# Mutating a minibinder against a CBS domain-containing protein

The target is a CBS domain-containing protein from Nocardiopsaceae.

Target sequence: MNVREIMTSPVDAVPPVASVAEVAREMERTGVGCLVVLDQEIVGIVTDRDLVIRCVARGLPAEQTLVRDVMSRDVMVVGPDNPVEDVFDVFGHHAFRRLPVVEGRSLVGLVTVDDLLLRAHYMFSGLLGPISMETLVPRSREPAAGPRQRTGAEGG

Starting minibinder: MSFLENLLRLLGKMVPDGDEPLAGRFEPIYERFFSGNPDDDERFQRDFERFIRSFIRYLRRRR

In silico complex, binder last:
Amino acid sequence: MNVREIMTSPVDAVPPVASVAEVAREMERTGVGCLVVLDQEIVGIVTDRDLVIRCVARGLPAEQTLVRDVMSRDVMVVGPDNPVEDVFDVFGHHAFRRLPVVEGRSLVGLVTVDDLLLRAHYMFSGLLGPISMETLVPRSREPAAGPRQRTGAEGG
Amino acid sequence: MSFLENLLRLLGKMVPDGDEPLAGRFEPIYERFFSGNPDDDERFQRDFERFIRSFIRYLRRRR
Repeated sequence: MNVREIMTSPVDAVPPVASVAEVAREMERTGVGCLVVLDQEIVGIVTDRDLVIRCVARGLPAEQTLVRDVMSRDVMVVGPDNPVEDVFDVFGHHAFRRLPVVEGRSLVGLVTVDDLLLRAHYMFSGLLGPISMETLVPRSREPAAGPRQRTGAEGG
Repeated sequence: MSFLENLLRLLGKMVPDGDEPLAGRFEPIYERFFSGNPDDDERFQRDFERFIRSFIRYLRRRR
């Protein structure tokens, strides 16, 4: 089983020159707490906690502070053709729950612990019958702001 | 090593020890998987689904 089989694609990203205020609005609009920082290739990752700790707590103005000045630069990545065991190894040795998938210099996907859990759920659904999507999805049904690959049914 | 085995070993590192309700749901699942034939056990499968639900809720709290 390869990373390509479990990754989410495409991935929401922001440029490194985006302000903290713009990043916060993008997080609000998409409902995510983490964004990849992309300048042709991945240059960092930023979380809502980073905005609080590294901008707001320091008294920096959100409209004038750039995401490149608050992001984490040392981002671990995996390839889409890597065995999924590499993802388990990374998550087992680090506290972060998200791992960008890069092919060459291109960001092609994202793997999360939630994706691994969902994959396990589908494996059991093949043995016992379908588990209701309501058990794995938040009670409120919010449309994802990112790309859609559904064929006409309302996405989850 | 199978996907499920890798997942259970990872979850063992992520689930807090002690009296947490999540740990109480996880430990029997882990023990049964590594000691028996979990795929034929309807109780294992039901307990694992219940654990997944609880664990997803736990992850959302830790934002």

All structures and changes in binding described here were predicted, and none was measured.

## The two ends of the binder

Consider N6M+R62N, which raised the predicted affinity relative to the starting sequence. In the binder's first helix, N6 had touched target F88, while the longer, nonpolar M6 also reached target E85. Near the C-terminus, R62 had lacked a stable contact, but N62 made a backbone hydrogen bond to target R97 as the pose shifted. Either mutation could have helped, and this variant became the parent sequence.

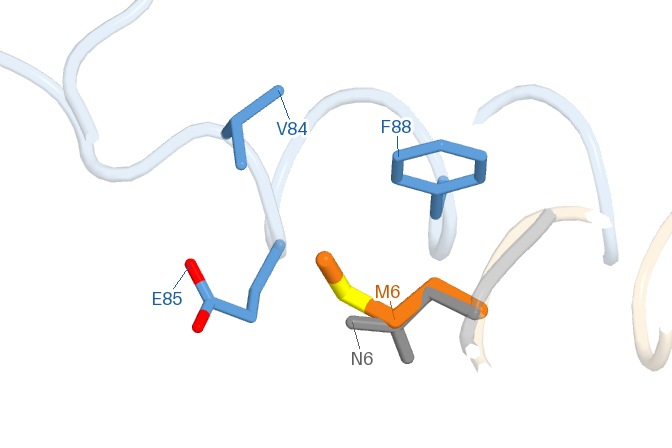
N6M beside target V84, E85 and F88, with the old side chain in gray, the new one in orange and target residues in blue. Each close-up shows one of several predicted models, with close polar atoms joined by dashes; some don't hold up in repeat predictions, and the text doesn't count them.

In the F3M+K13Q variant, modelled binding was weaker than in the parent sequence. Binder F3 had nestled among target F88, L116, R119, A120 and M123, and K13 had rested against target G92. The variant could not be placed reliably, so its contacts are unknown. A flexible methionine may fill that largely nonpolar site less well than a flat ring.

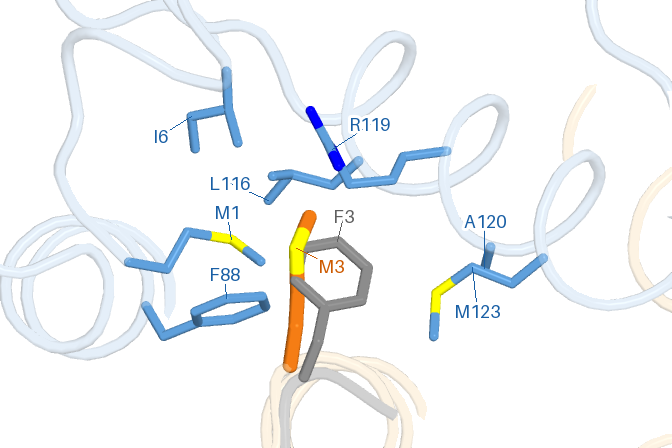
F3M overlaid on the parent's pose, near target F88, L116, R119, A120 and M123.

For L7V+F44Y+I52T+R63E, the computed strength of binding shrank sharply, and no dependable pose emerged. In the parent, L7, F44 and I52 had met target F88, F124 and L117, respectively. R63E removed a positive charge that had lain near target R141, but any benefit was probably outweighed by making those nonpolar contacts smaller or more polar.

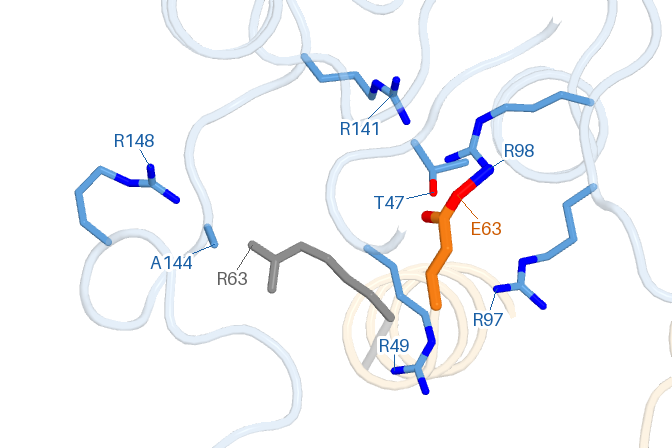
R63E with target residues including R49, R97, R98 and R141.

## The surface around target F124

L8F+F48W was predicted to bind more tightly than the parent sequence. L8 in the first helix had no lasting contact, whereas F8 reached target F124. In the third helix, W48 kept the contacts of F48 with target A120 and F124 and added H121, in a shifted pose. Larger aromatic side chains plausibly covered more of this surface, and both mutations were carried forward.

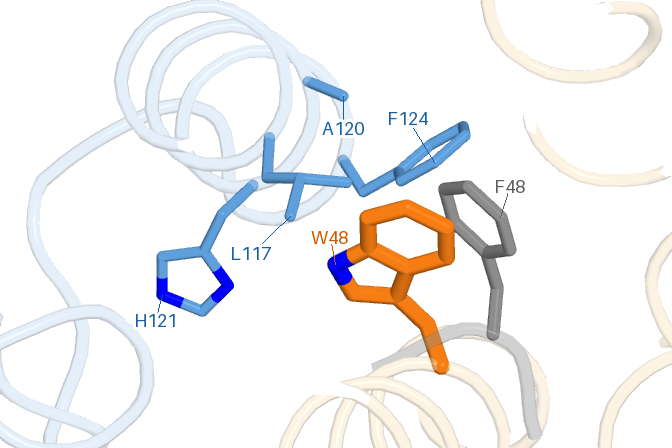
F48W among target L117, A120, H121 and F124.

M6Q+D41N+W48F+E49D is worth a look, because it impaired predicted binding. Binder Q6 kept the partners of M6, and the loop residue N41 merely grazed target M133. As the pose moved, F48 lost the tryptophan's contact with target H121, while position 49 traded contact with target I131 for a hydrogen bond to H121. That bond and a new contact between binder L59 and target V113 apparently did not compensate for reduced nonpolar surface at positions 6 and 48.

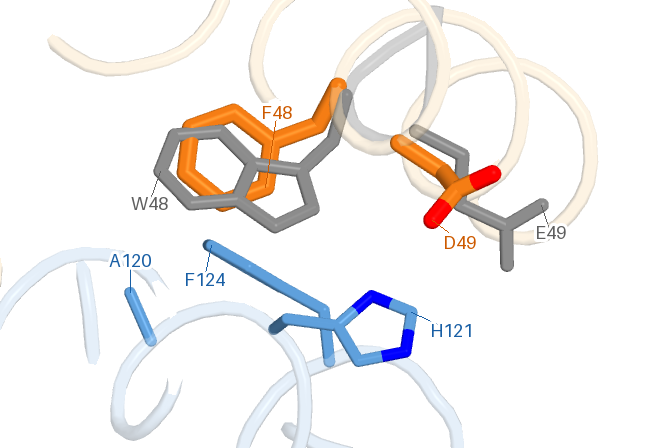
W48F+E49D near target A120, H121 and F124, with the parent overlaid on the new pose.

## The third helix and its partners

The modelled outcome of I56R+R63Q was no change in binding. Binder I56 had leaned on target L136, whereas R56 formed a salt bridge with target D114. The terminal R63 had brushed target R49 and R97, and the neutral Q63 settled against R97. These charge changes look sensible, but the salt bridge may only have repaid the lost hydrophobic contact, and the parent stayed in place.

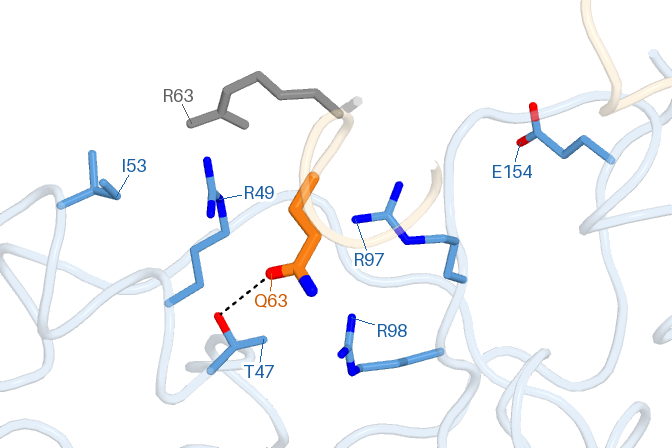
R63Q with target residues including R49, R97 and R98.

With L4I+Q45E, the predicted affinity was lowered. Like L4, binder I4 touched target A120, M123 and F124, and like Q45, E45 only skimmed target F124 and S125. The contacts do not explain the loss. Isoleucine's poorer fit to a helix and a charge beside an aromatic ring are both possible causes.

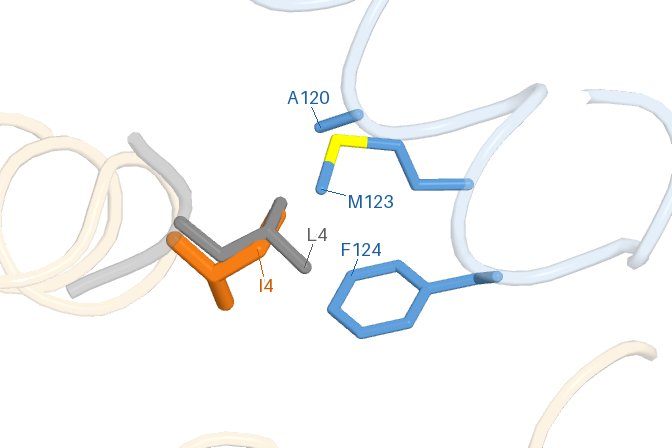
L4I next to target A120, M123 and F124.

The R43E+Q45L+I56R+R63Q variant showed stronger computed binding and became the parent sequence. R56 again exchanged contact with target L136 for a salt bridge to D114. In a shifted pose, Q63 hydrogen-bonded to target D48 and R98 and lay against R49. Binder position 43 had no stable contact before or after, and L45, like Q45, barely reached target F124 and S125.

Since I56R+R63Q alone had been neutral, the gain seems to have required R43E, Q45L or both. Leucine may suit the edge of a nonpolar patch, and glutamate may have helped through overall charge or helix stability.

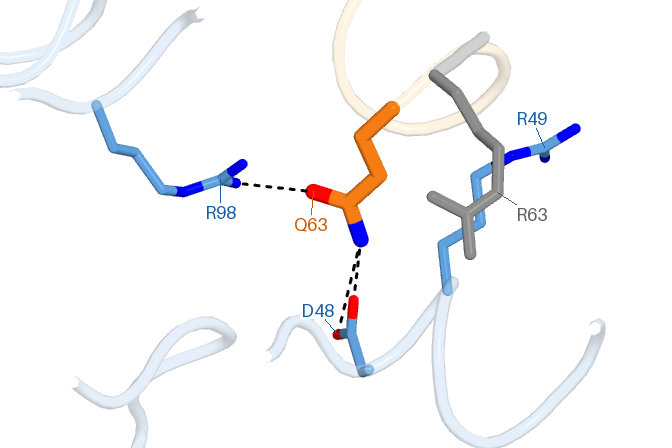
R63Q near target D48, R49 and R98, with the previous parent overlaid on the new pose.

For E49R+I52Q, the predicted strength of binding fell steeply. Binder E49 had touched target H121 and I52 had touched target L117, but neither replacement held a contact. The pose moved, and the salt bridge from R56 to target D114 disappeared too. A charge reversal and a polar group facing leucine may together have dislodged the third helix.

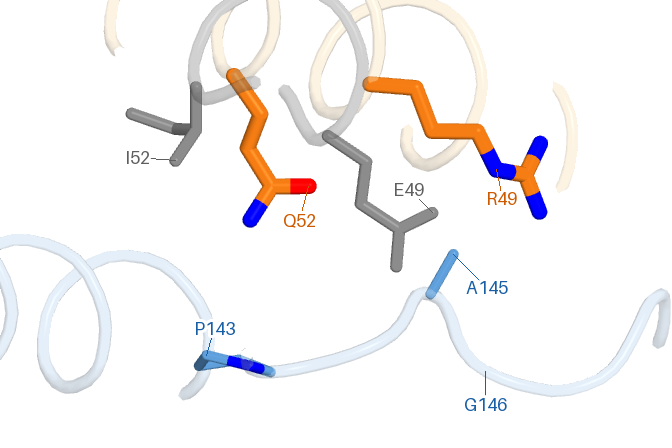
E49R+I52Q with target P143, A145 and G146, the parent being overlaid on the new pose.

W48D+R53Y came out as probably far looser than the parent sequence, and its modelled position was uncertain. Binder W48 had covered target A120 and F124, while R53 had no regular partner. W48D is therefore the likelier cause, since a small, charged aspartate is costly to bury and cannot replace a broad ring.

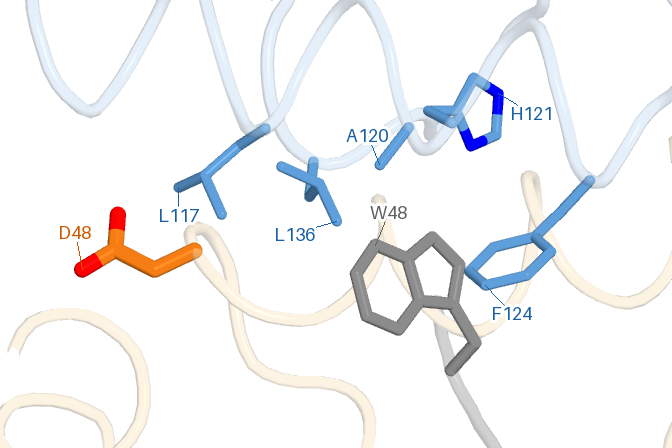
W48D overlaid on the parent's pose, near target L117, A120, H121, F124 and L136.

## The hydrophobic face and neighboring loops

F3L+L4I+I52L+R56E also merits a look, as it impaired modelled binding. Binder L3 kept target M1 and F88 and picked up I6, but gave up L116, R119, A120 and M123. E56 lost the salt bridge, as expected for an acid replacing the partner of target D114.

The shifted pose did add contacts: binder I4 reached target M133, L45 met target S125, and both L52 and W48 engaged target H121, the latter with a hydrogen bond. These apparently could not offset the losses at positions 3 and 56.

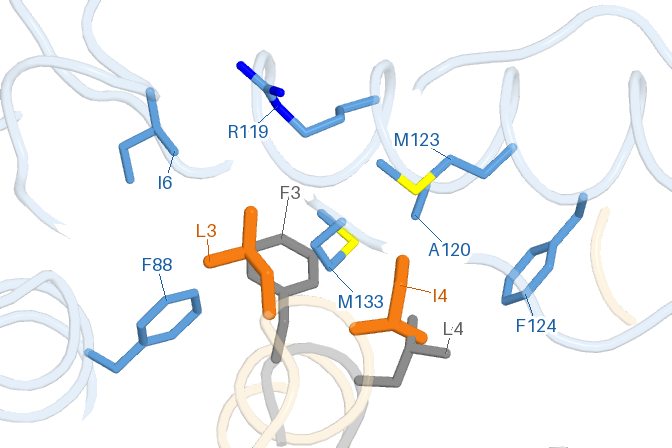
F3L+L4I with target residues including I6, F88, A120, M123, F124 and M133.

The predicted outcome of F3R+M14L was a large loss, with no trustworthy pose. F3 had occupied its site between target F88 and M123, and binder M14 had reached target R97 and V113. Arginine would bring a positive charge into mostly nonpolar surroundings beside target R119, which seems unfavorable, although the shorter L14 may also have contributed.

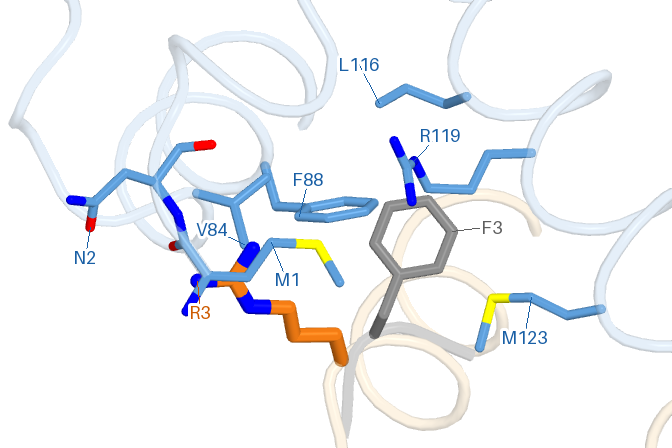
F3R overlaid on the parent's pose, near target V84, F88, L116, R119 and M123.

Now consider M1P+P38V+D40G+I52V, which raised the computed affinity and was carried forward. In the loop before the third helix, V38 reached target F124, which P38 had not. V52 preserved the contact of I52 with target L117, and binder W48 now touched L117 as well. P1 gave up a faint contact with target E85, and position 40 remained without a partner.

The reshaped loop may have helped enclose F124, though no mutation was isolated. Valine is close in size to the threonine tried earlier at position 52, hinting that nonpolar character matters more there than bulk.

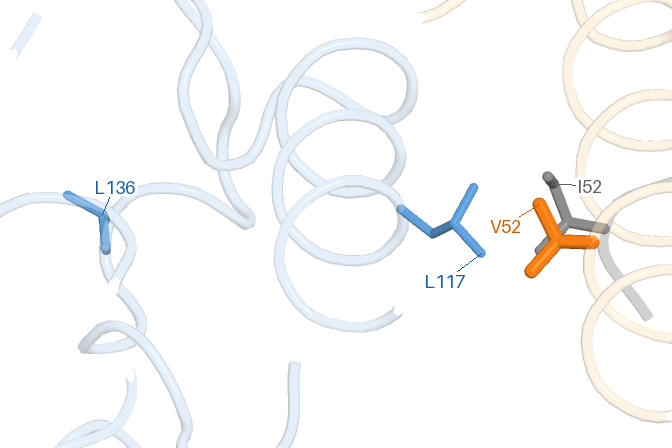
I52V beside target L117 and L136.

In the F8N+L45H+F55M+L59K variant, predicted binding was much weaker than in the parent sequence. N8 lost target F124, and H45 left target F124 and S125 to graze L128. M55 kept target L117 and added V113. K59 left V113 for a salt bridge with target D114, but also came close to the positive target R98.

Elsewhere, binder F26 and I29 gained target F124 and F33 gained M123, while V38 lost F124 and W48 lost L117 and A120. A new salt bridge seemingly could not make up for disrupting the hydrophobic face.

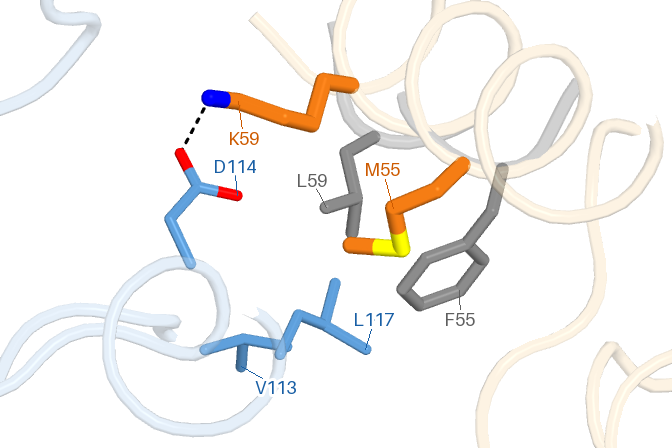
L59K+F55M near target V113, D114 and L117, with the parent overlaid on the new pose.

For L11Q+F33Y+F55Y+R61M, the expected strength of binding dropped greatly, and the complex could not be modelled with confidence. Binder L11 and F55 had both met target L117, F33 in the second helix had met target F124, and R61 had made a backbone hydrogen bond to target R49. Adding an amide and hydroxyl groups at nonpolar contacts probably cost more than any replacement offered.

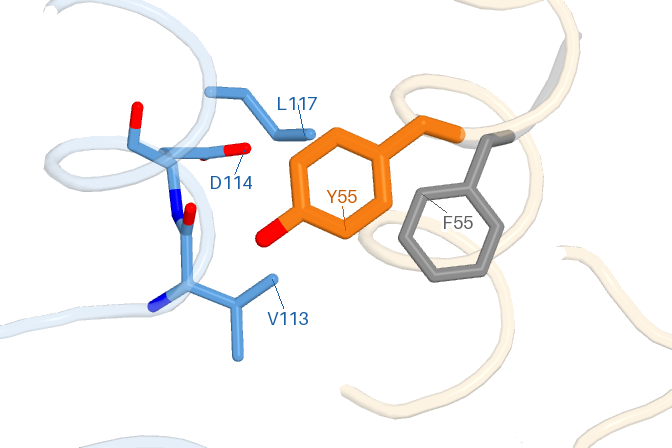
F55Y overlaid on the parent's pose, near target V113, D114 and L117.

F3R+F44W+W48F+E49D was likewise predicted to be far looser than the parent, without a reliable placement. Besides replacing the F3 ring, it enlarged binder F44 against target F124, shrank W48 against target L117, A120 and F124, and shortened E49 beside target H121. F3R and W48F+E49D had already appeared in variants with weaker predicted binding, so little can be inferred about F44W.

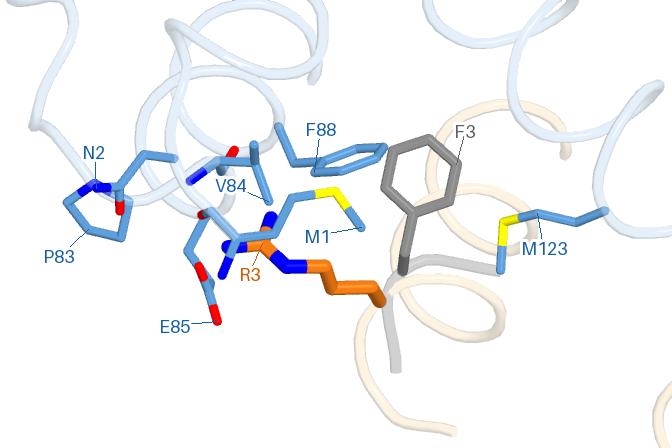
F3R overlaid on the parent's pose, near target V84, E85, F88 and M123.

M6N+L10K+M14L+L45D is instructive because it severely impaired computed binding, leaving the pose unresolved. In the parent, M6 had touched target E85 and F88, L10 had touched F88 and F91, M14 had touched R97 and V113, and L45 had touched F124 and S125. The starting design had accommodated N6, so the new charges at positions 10 and 45, both facing target phenylalanines, are stronger suspects.

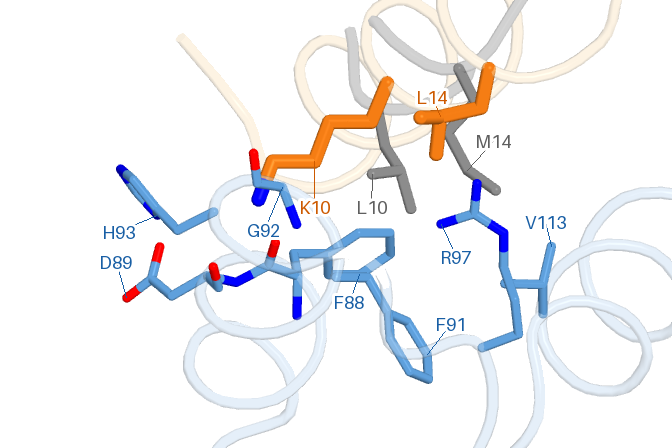
L10K+M14L overlaid on the parent's pose, near target F88, F91, G92, R97 and V113.

The outcome of G18A+F34Q was no appreciable change in predicted binding. Neither binder position, 18 in a loop or 34 in the second helix, held a target contact before or after. That probably explains why an aromatic residue could be given up here, and the parent sequence was retained.

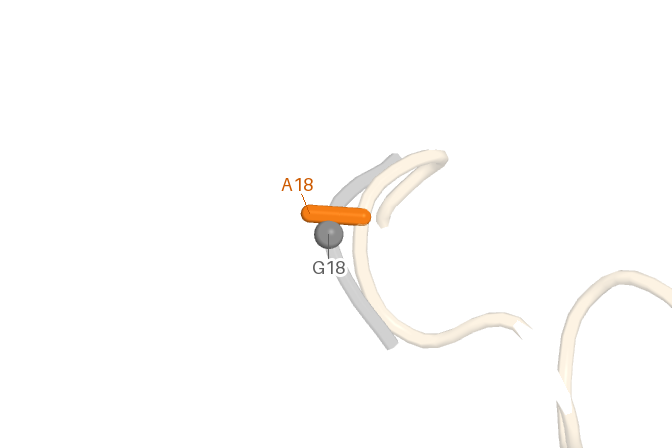
G18A, with no target residue close enough to be drawn.

## The whole interface

The best design was the parent sequence established by M1P+P38V+D40G+I52V. It also carried N6M+R62N, L8F+F48W and R43E+Q45L+I56R+R63Q. Its interface was modelled confidently, and it was predicted to bind far better than the starting design.

Final sequence: PSFLEMLFRLLGKMVPDGDEPLAGRFEPIYERFFSGNVDGDEEFLRDWERFVRSFRRYLRRNQ

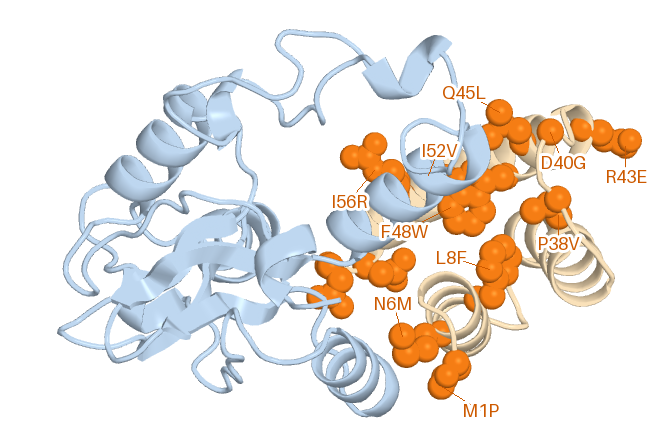
The final complex, with the target in pale blue, the binder in pale orange and side chains that differ from the start as orange spheres.

The predictions favor a broad hydrophobic face, although the mutations came in groups and individual preferences remain inferences. Around target F88, they favor phenylalanine at binder position 3, reaching across to L116, A120 and M123, supported by M6, L7 and L10. Target F124 is best surrounded by aromatic and aliphatic side chains: binder L4, F8, F33, V38, F44, L45 and W48. Tryptophan at position 48 also spans target L117 and A120. Binder L11, V52 and F55 give target L117 nonpolar partners, and M14 and L59 do the same for target V113.

Polar residues fit at the margins, with binder E49 beside target H121 and R56 paired with target D114. The C-terminal contacts varied between models, with a backbone hydrogen bond from R61 to target R49 in the final one. The predictions argue against smaller side chains at positions 3 and 48, charge reversals at 49 and 56, and charged or polar groups within the hydrophobic face, even when they bring a new salt bridge.